Client: My target is a DUF2693 domain-containing protein from Porphyromonas, possibly just one domain of it: MSKTNRIRLSEVMSKAWYLFRTYGTTFSNALKRAWAWFKLRTQMQAGVVEFWFTKSDGTQRQAFGTLRSDLIGEVKGGERKHYEHLQTYWDTEKQDFRCFKLINLAI

My starting design is this nanobody: DVQLVESGGGLVQPGGSLRLSCAASGDFSGKNVAGWYRQAPGKQRELVATILGDGIAGYADSVKGRFTISRDNAKNTVYLQMNSLRPEDTAVYYCNAMNIFSLSDDDDYWGQGTLVTVSS

This is the structural model for those sequences.
């Protein structure tokens, strides 16, 4: 395994333990969700990605999001805080930053 | 299929050390996450430590700094080195293996357990 892949897996393991401790889920579920999140974030850094997550009301939301700076439009409002349990993304349909809880990412 | 067999449990005094081994037989090649869990009498099973195939490890706060998980891929064996043992560490210790890329519970294997007793 390359040095770059080892650093990436370390982040996945760290996130898995975070989700496990925070939500009281099984470690298997936490790890699978951390891996899914890591793949999605990596894909969004390269372009626009279609994905789904469960909203707080229990409904599924389809999203088209990106983290690639040249695809992000005019930022509305001030500096955004980053929270370990959330993934922020530029929503290309809504033309604004949105977020979802990592534990709610559809896999 | 994979079979996991734990060994190395026993009776030890507080402050002592034990090394647990988990020997895997069968097709271990797809099992890229291994871990140790423990269950004290009357308690729920709790996660102790995890390790990826490349050696990246994670630990429960209660054991951090005292326990070390490791693996020897050539021997298909996972270890748990337990130092500075406390009476609270008394439990049956279970080895676990799984495939991070599998969405099926069928790829989640457990050993029979090995008893660790920490007592004066």
């Amino acid at each position: 395994m390359s040095k770059t892949n080892r650093i990436r897996l370390s982040e996945v393991m760290s996130k898995a333990w975070y989700l496990f401790r925070t939500y009281g889920t099984t470690f298997s579920n936490a790890l699978k969700r951390a891996w899914a999140w890591f793949k999605l974030r990596t894909q969004m850094q390269a372009g626009v990605v279609e994905f789904w997550f469960t909203k707080s009301d229990g409904t599924q939301r389809q999203a088209f999001g990106t983290l690639r700076s040249d695809l992000i439009g005019e930022v509305k409002g001030g500096e955004r805080k980053h929270y370990e349990h959330l993934q922020t993304y530029w929503d290309t349909e809504k033309q604004d930053f949105r977020c979802f809880k990592l534990i709610n990412l559809a896999i | 299929d994979v079979q996991l067999v734990e060994s190395g449990g026993g009776l030890v005094q507080p402050g002592g050390s034990l090394r647990l081994s988990c020997a895997a037989s069968g097709d271990f090649s797809g099992k890229n996450v291994a871990g140790w869990y423990r269950q004290a009498p009357g308690k729920q099973r709790e996660l102790v430590a995890t390790i990826l195939g490349d050696g990246i490890a994670g630990y429960a706060d209660s054991v951090k700094g005292r326990f070390t998980i490791s693996r020897d891929n050539a021997k298909n064996t996972v270890y748990l080195q337990m130092n500075s043992l406390r009476p609270e560490d008394t439990a049956v210790y279970y080895c676990n293996a799984m495939n991070i890329f599998s969405l099926s519970d069928d790829d989640d294997y457990w050993g029979q357990g090995t008893l660790v007793t920490v007592s004066s």

How does it sit?

Consultant: Every structure and effect I describe is computed rather than measured, and numbering runs sequentially along each chain. The nanobody rests against the target's helices. Framework L47 and CDR2 residues T50, L52 and I56 cover a largely hydrophobic patch including target L9, M13, W17 and F27. CDR3 reaches target S28, L31, K32 and W35, while binder D61 forms a salt bridge with target R21. This design is our first reference.

Client: Does T50→F make it a weaker binder?

Consultant: Yes, it is predicted to be much weaker. Binder T50 lies against target M13, W17 and F27 and hydrogen-bonds to W17. With phenylalanine, the complex has no reliable placement. The ring cannot make that bond and is probably too bulky for the space.

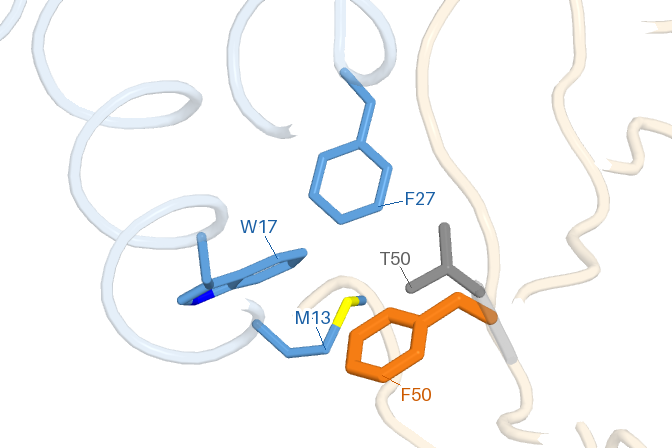
T50→F beside target M13, W17 and F27, with the old side chain gray, the new one orange and target residues blue. Only one of the repeated predictions is pictured each time, with dashes for its possible hydrogen bonds; only those that persist from model to model count as bonds in the text.

Client: Would V33→R, Y59→I and L103→Q together be worth keeping?

Consultant: No, predicted binding falls sharply. In the reference, V33 touches target L31, the Y59 backbone hydrogen-bonds to target R21, and L103 grazes target K32 and I107. The variant's position is uncertain. A long, charged arginine seems ill suited to a leucine neighbour, but any of the three swaps could be responsible.

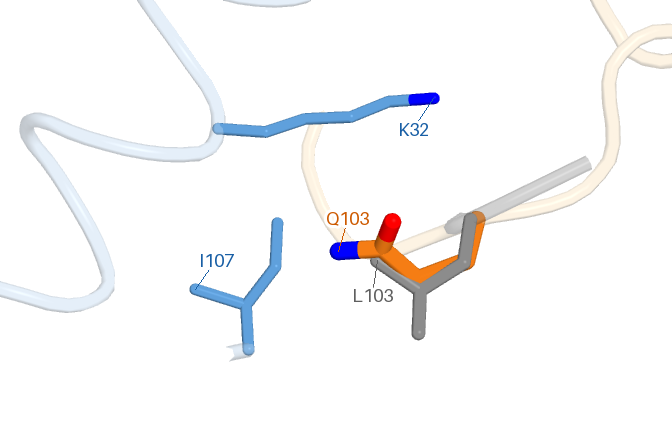
L103→Q near target K32 and I107, with the variant laid onto the reference pose.

Client: Do T50→V, Y59→N and S104→L make it stickier?

Consultant: No, less sticky in the prediction, with no dependable docking. Valine keeps threonine's shape but lacks the hydroxyl for bonding to target W17. Binder Y59 bonds through its backbone and S104 only brushes target K32, so their share of the loss is hard to judge.

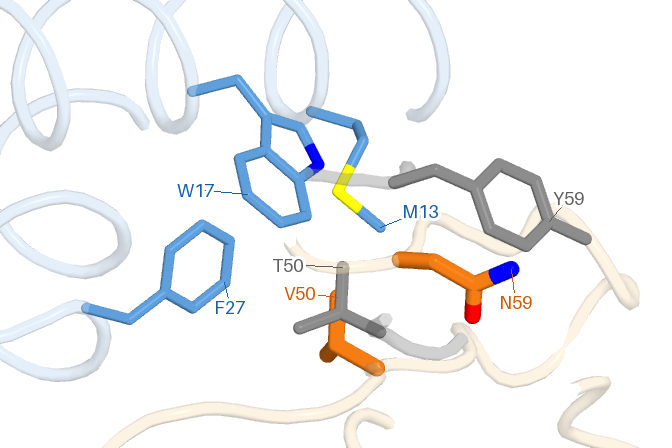
T50→V and Y59→N, shown with target M13, W17 and F27.

Client: Say whether I56→L with M98→P raises binding.

Consultant: It doesn't; expected binding drops steeply. Binder I56 nestles among target R6, L9, S10 and M13, and M98 leans on target S28. The variant finds no convincing fit. Leucine branches differently, while proline removes methionine's reach and may distort the base of CDR3.

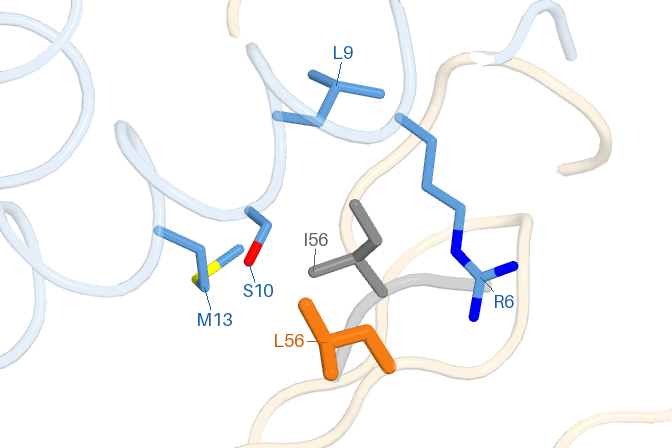
I56→L among target R6, L9, S10 and M13.

Client: Does pairing L52→N with I56→L weaken it?

Consultant: Yes, the prediction is weaker, and the arrangement is unresolved. Binder L52 covers target L9 and M13, both also touched by I56. A polar amide plausibly suits those greasy side chains poorly, though its effect is mixed with that of I56→L.

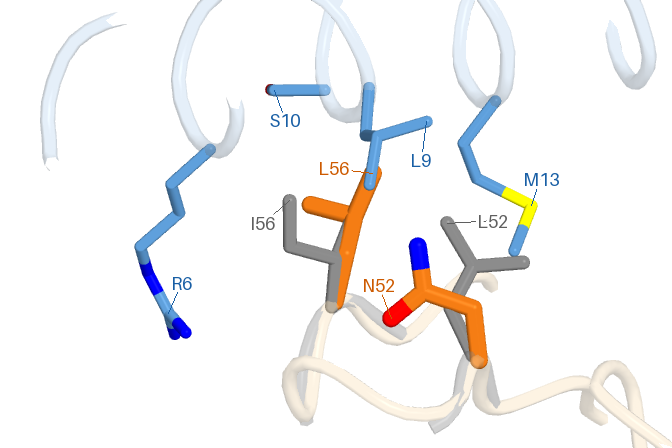
L52→N and I56→L near target R6, L9, S10 and M13, with the variant laid onto the reference pose.

Client: If I adopt A57→W, G58→I and M98→T, are they worth keeping?

Consultant: No, computed binding declines. Binder A57 and G58 just skim target M13 and W17, respectively. Larger side chains might reach further, but no trustworthy complex emerges to show it. Threonine also shortens the side chain that meets target S28, leaving the cause open.

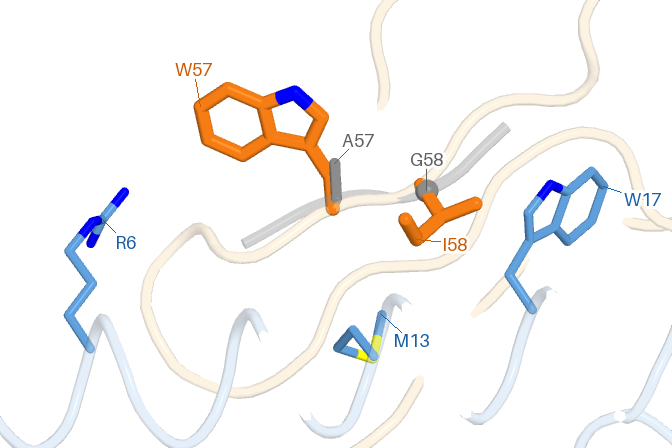
A57→W and G58→I, shown with target R6, M13 and W17.

Client: Does I51→P make it stickier?

Consultant: Yes, it is predicted to be stickier, and becomes the reference. Either residue only grazes target M13, but the pose shifts. Binder V33 trades target L31 for M13, L52 gains target W17, and D54 hydrogen-bonds to target S10. Binder T50 loses its M13 contact and its bond to W17. Proline restricts the backbone, so I infer that it acts by repositioning its neighbours.

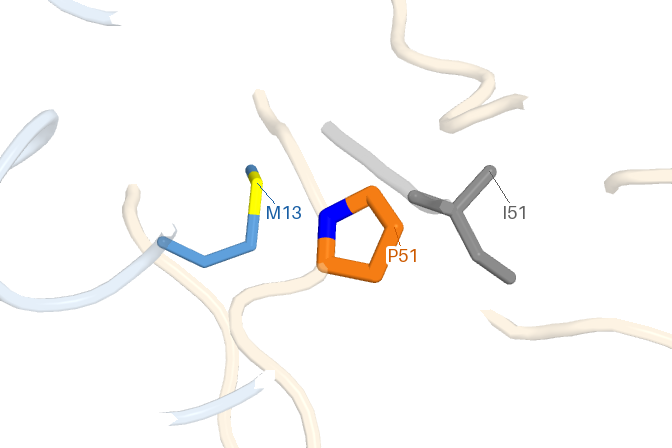
I51→P beside target M13.

Client: Say whether G58→Y raises binding.

Consultant: It doesn't; modelled binding is far lower, and the nanobody cannot be placed with confidence. Binder G58 has only a faint contact with target W17. Tyrosine could in principle stack there, but this particular reference may not accommodate the ring.

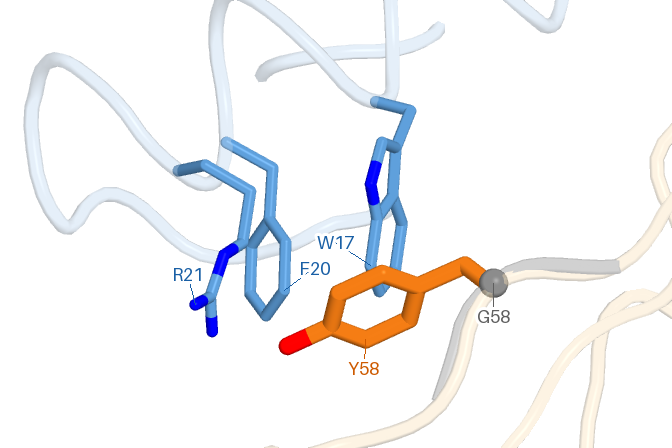
G58→Y near target W17, F20 and R21, with the variant laid onto the reference pose.

Client: Do L52→N and S102→A make it weaker?

Consultant: Yes, much weaker by prediction, with no settled binding mode. Binder L52 now rests on target M13 and W17, whereas S102 hardly meets target K32 and W35. Losing leucine's hydrophobic surface is the likelier cause, although the swaps come together.

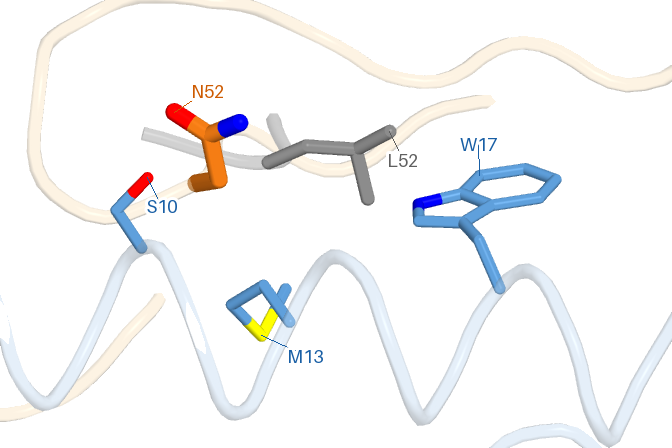
L52→N beside target S10, M13 and W17.

Client: Would L52→V, G58→T and F101→I be worth adopting?

Consultant: No, expected binding suffers badly, and the docking is doubtful. Valine shortens binder L52's reach toward target M13 and W17, and threonine adds bulk beside W17. Binder F101 lies against target W35 and hydrogen-bonds to it through the backbone; isoleucine might fit there less well. The three effects cannot be separated.

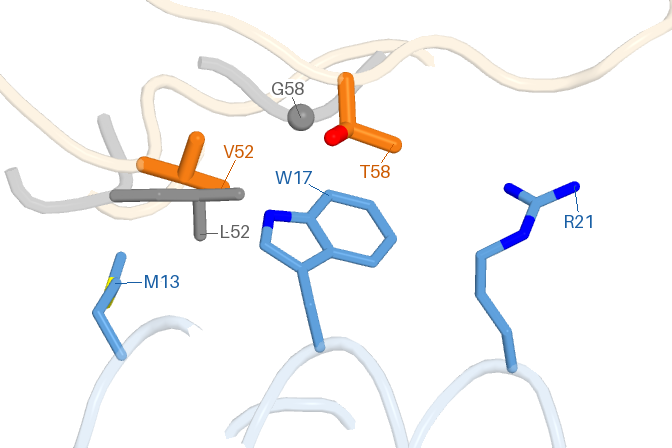
L52→V and G58→T, shown with target M13, W17 and R21.

Client: Is it stickier with L52→V, D54→T and F101→L?

Consultant: No, far less sticky in the model, without a credible placement. Besides shortening L52, this changes the aspartate that hydrogen-bonds to target S10 and removes the ring against target W35. Keeping positions 52 and 101 hydrophobic is apparently not enough in this combination.

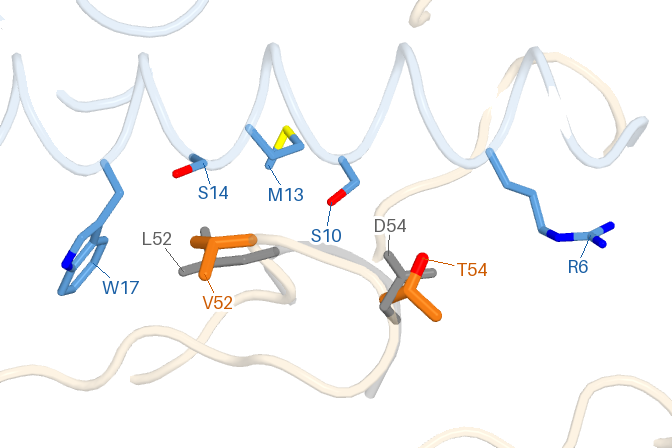
L52→V and D54→T, shown with target R6, S10, M13, S14 and W17.

Client: Say whether G30→D, G55→D and F101→M raise binding.

Consultant: They do, in the prediction, and this is the new reference. Binder M101 keeps both the packing and the backbone bond with target W35, so a ring is not essential there. D30 settles against target M1, which glycine only brushed, while position 55 has no steady contact before or after. Binder I100 gains target V12, and D54 loses its bond to target S10. Flexible methionine may let CDR3 seat better, but no single swap can take the credit.

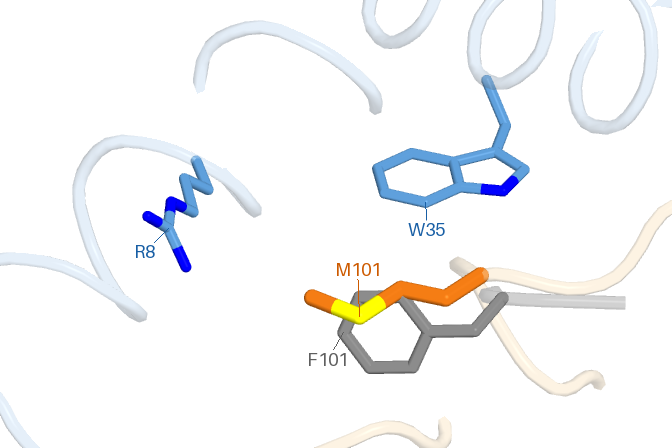
F101→M, shown with target R8 and W35.

Client: Do P51→I and G58→Y together weaken it?

Consultant: No, predicted binding is stronger, and the reference now carries both. Binder Y58 lies against target M13 and W17, offering a broad surface that glycine lacks, while the restored I51 still only skims M13. Binder T50 regains M13, and L52 exchanges W17 for target L9 and S10. Binder D30 loses target M1, and D54 loses a salt bridge with target R6.

The same tyrosine fares badly in the earlier proline design. Removing proline may let it fit, though positions 30, 55 and 101 also differ between those variants.

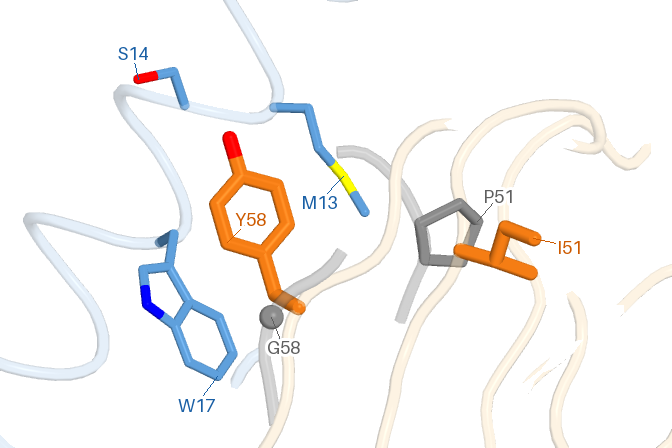
G58→Y and P51→I, shown with target M13, S14 and W17.

Client: Are F28→L and A34→I worth keeping?

Consultant: No, computed binding declines steeply. Neither binder position holds a steady target contact, before or after. Elsewhere, binder T50 gains a hydrogen bond to target W17, Y58 reaches target S14, and the Y59 backbone bonds to target R21. These gains don't explain the loss; disturbed packing within the nanobody might.

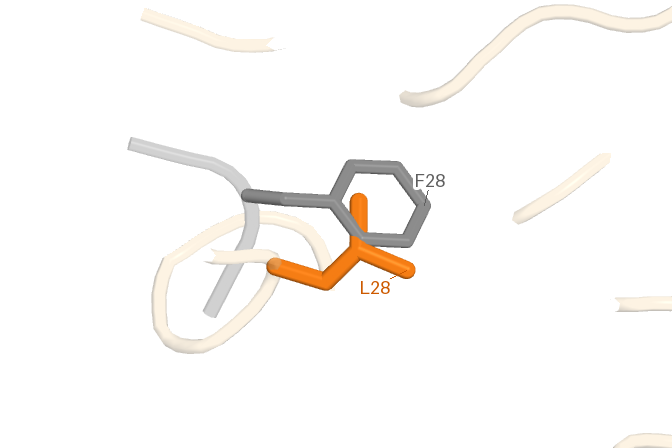
F28→L, with no target residue close enough to draw.

Client: Does F28→L alone make it stickier?

Consultant: No, it is predicted to be less sticky, though the drop is smaller, suggesting A34→I adds harm of its own. Position 28 still stays clear of the target. Binder L52 picks up target M1 and L103 picks up target L31, while M98 loses target S28. The phenylalanine may support the binding loops from within.

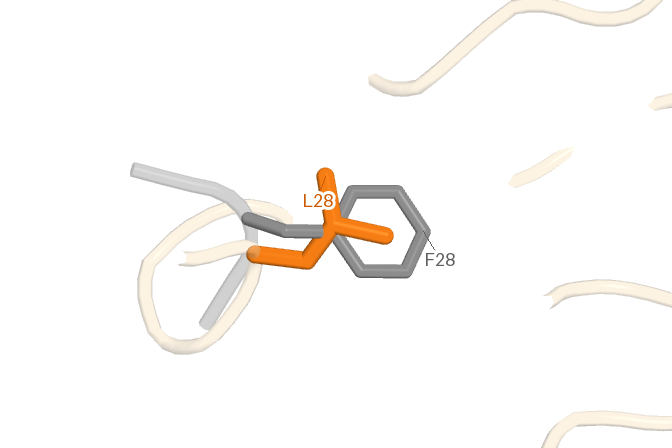
The single swap F28→L, with no target residue close enough to draw.

Client: Say whether L52→N, I56→V and S104→H raise binding.

Consultant: They don't; predicted binding is much lower. Binder N52 only grazes target S10 and M13, where leucine covered both along with L9. V56 loses isoleucine's contact with target R6, and position 104 stays marginal at target K32. Binder T50 also loses M13, and D55 loses a salt bridge with R6. New contacts from T50, Y58 and Y59 to target W17, S14 and R21, respectively, do not compensate. Thinner CDR2 packing is a plausible cause.

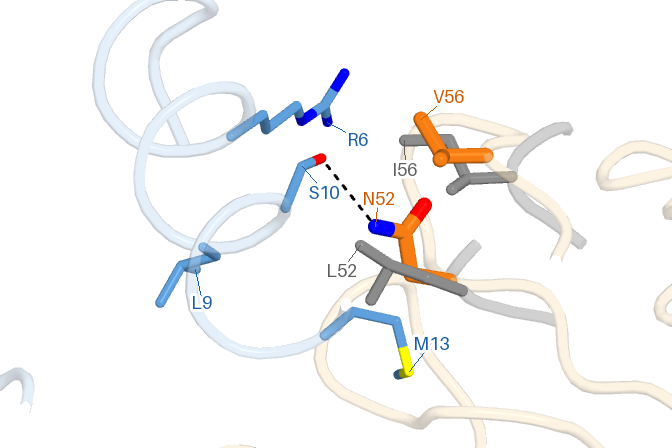
L52→N and I56→V, shown with target R6, L9, S10 and M13.

Client: Which design comes out best?

Consultant: The one carrying G30→D, G55→D, G58→Y and F101→M, with isoleucine back at 51. Its modelled interface is confident, and it is predicted to bind far better than the start: DVQLVESGGGLVQPGGSLRLSCAASGDFSDKNVAGWYRQAPGKQRELVATILGDDIAYYADSVKGRFTISRDNAKNTVYLQMNSLRPEDTAVYYCNAMNIMSLSDDDDYWGQGTLVTVSS

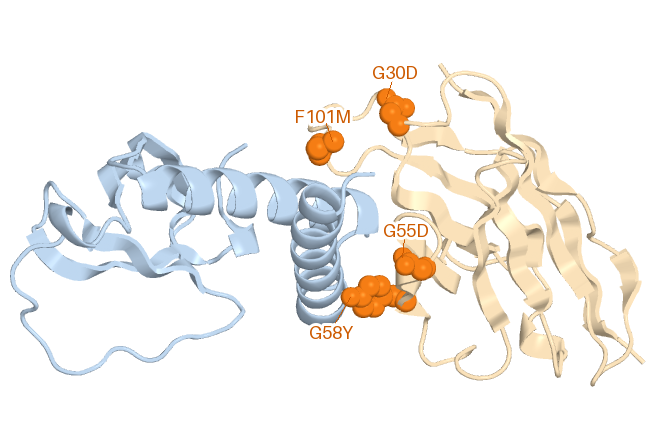
The final complex, with the target pale blue, the binder pale orange and side chains that differ from the start as orange spheres.

Client: What does this target want from a binder?

Consultant: The predictions favor close hydrophobic cover of target M13 and W17. Binder V33, L47, T50, L52 and Y58 share that work, with L47 extending to target F20 and F27. Position 50 seems to need a small side chain like threonine, and 52 a full-length leucine. Tyrosine suits 58 in the final setting. In CDR3, the predictions favor nonpolar M98 and I100 against target L31, and M101 against target W35.

Around that core, acidic groups meet the target's positive charges: binder D55 pairs with R6, D61 with R21 and D105 with K32. Binder I56 also rests against R6, and D108 hydrogen-bonds to target S28. Binder K64 sits near R21's like charge, but no variant tests it.

The predictions argue against phenylalanine at 50, leucine at 28, and tyrosine at 58 in the earlier proline design. Every variant replacing L52, I56 or M98 also fares worse, though always with other swaps present. Even binder positions that hardly meet the target, such as 28 and 51, can change predicted binding, so each swap needs judging in the design that will carry it.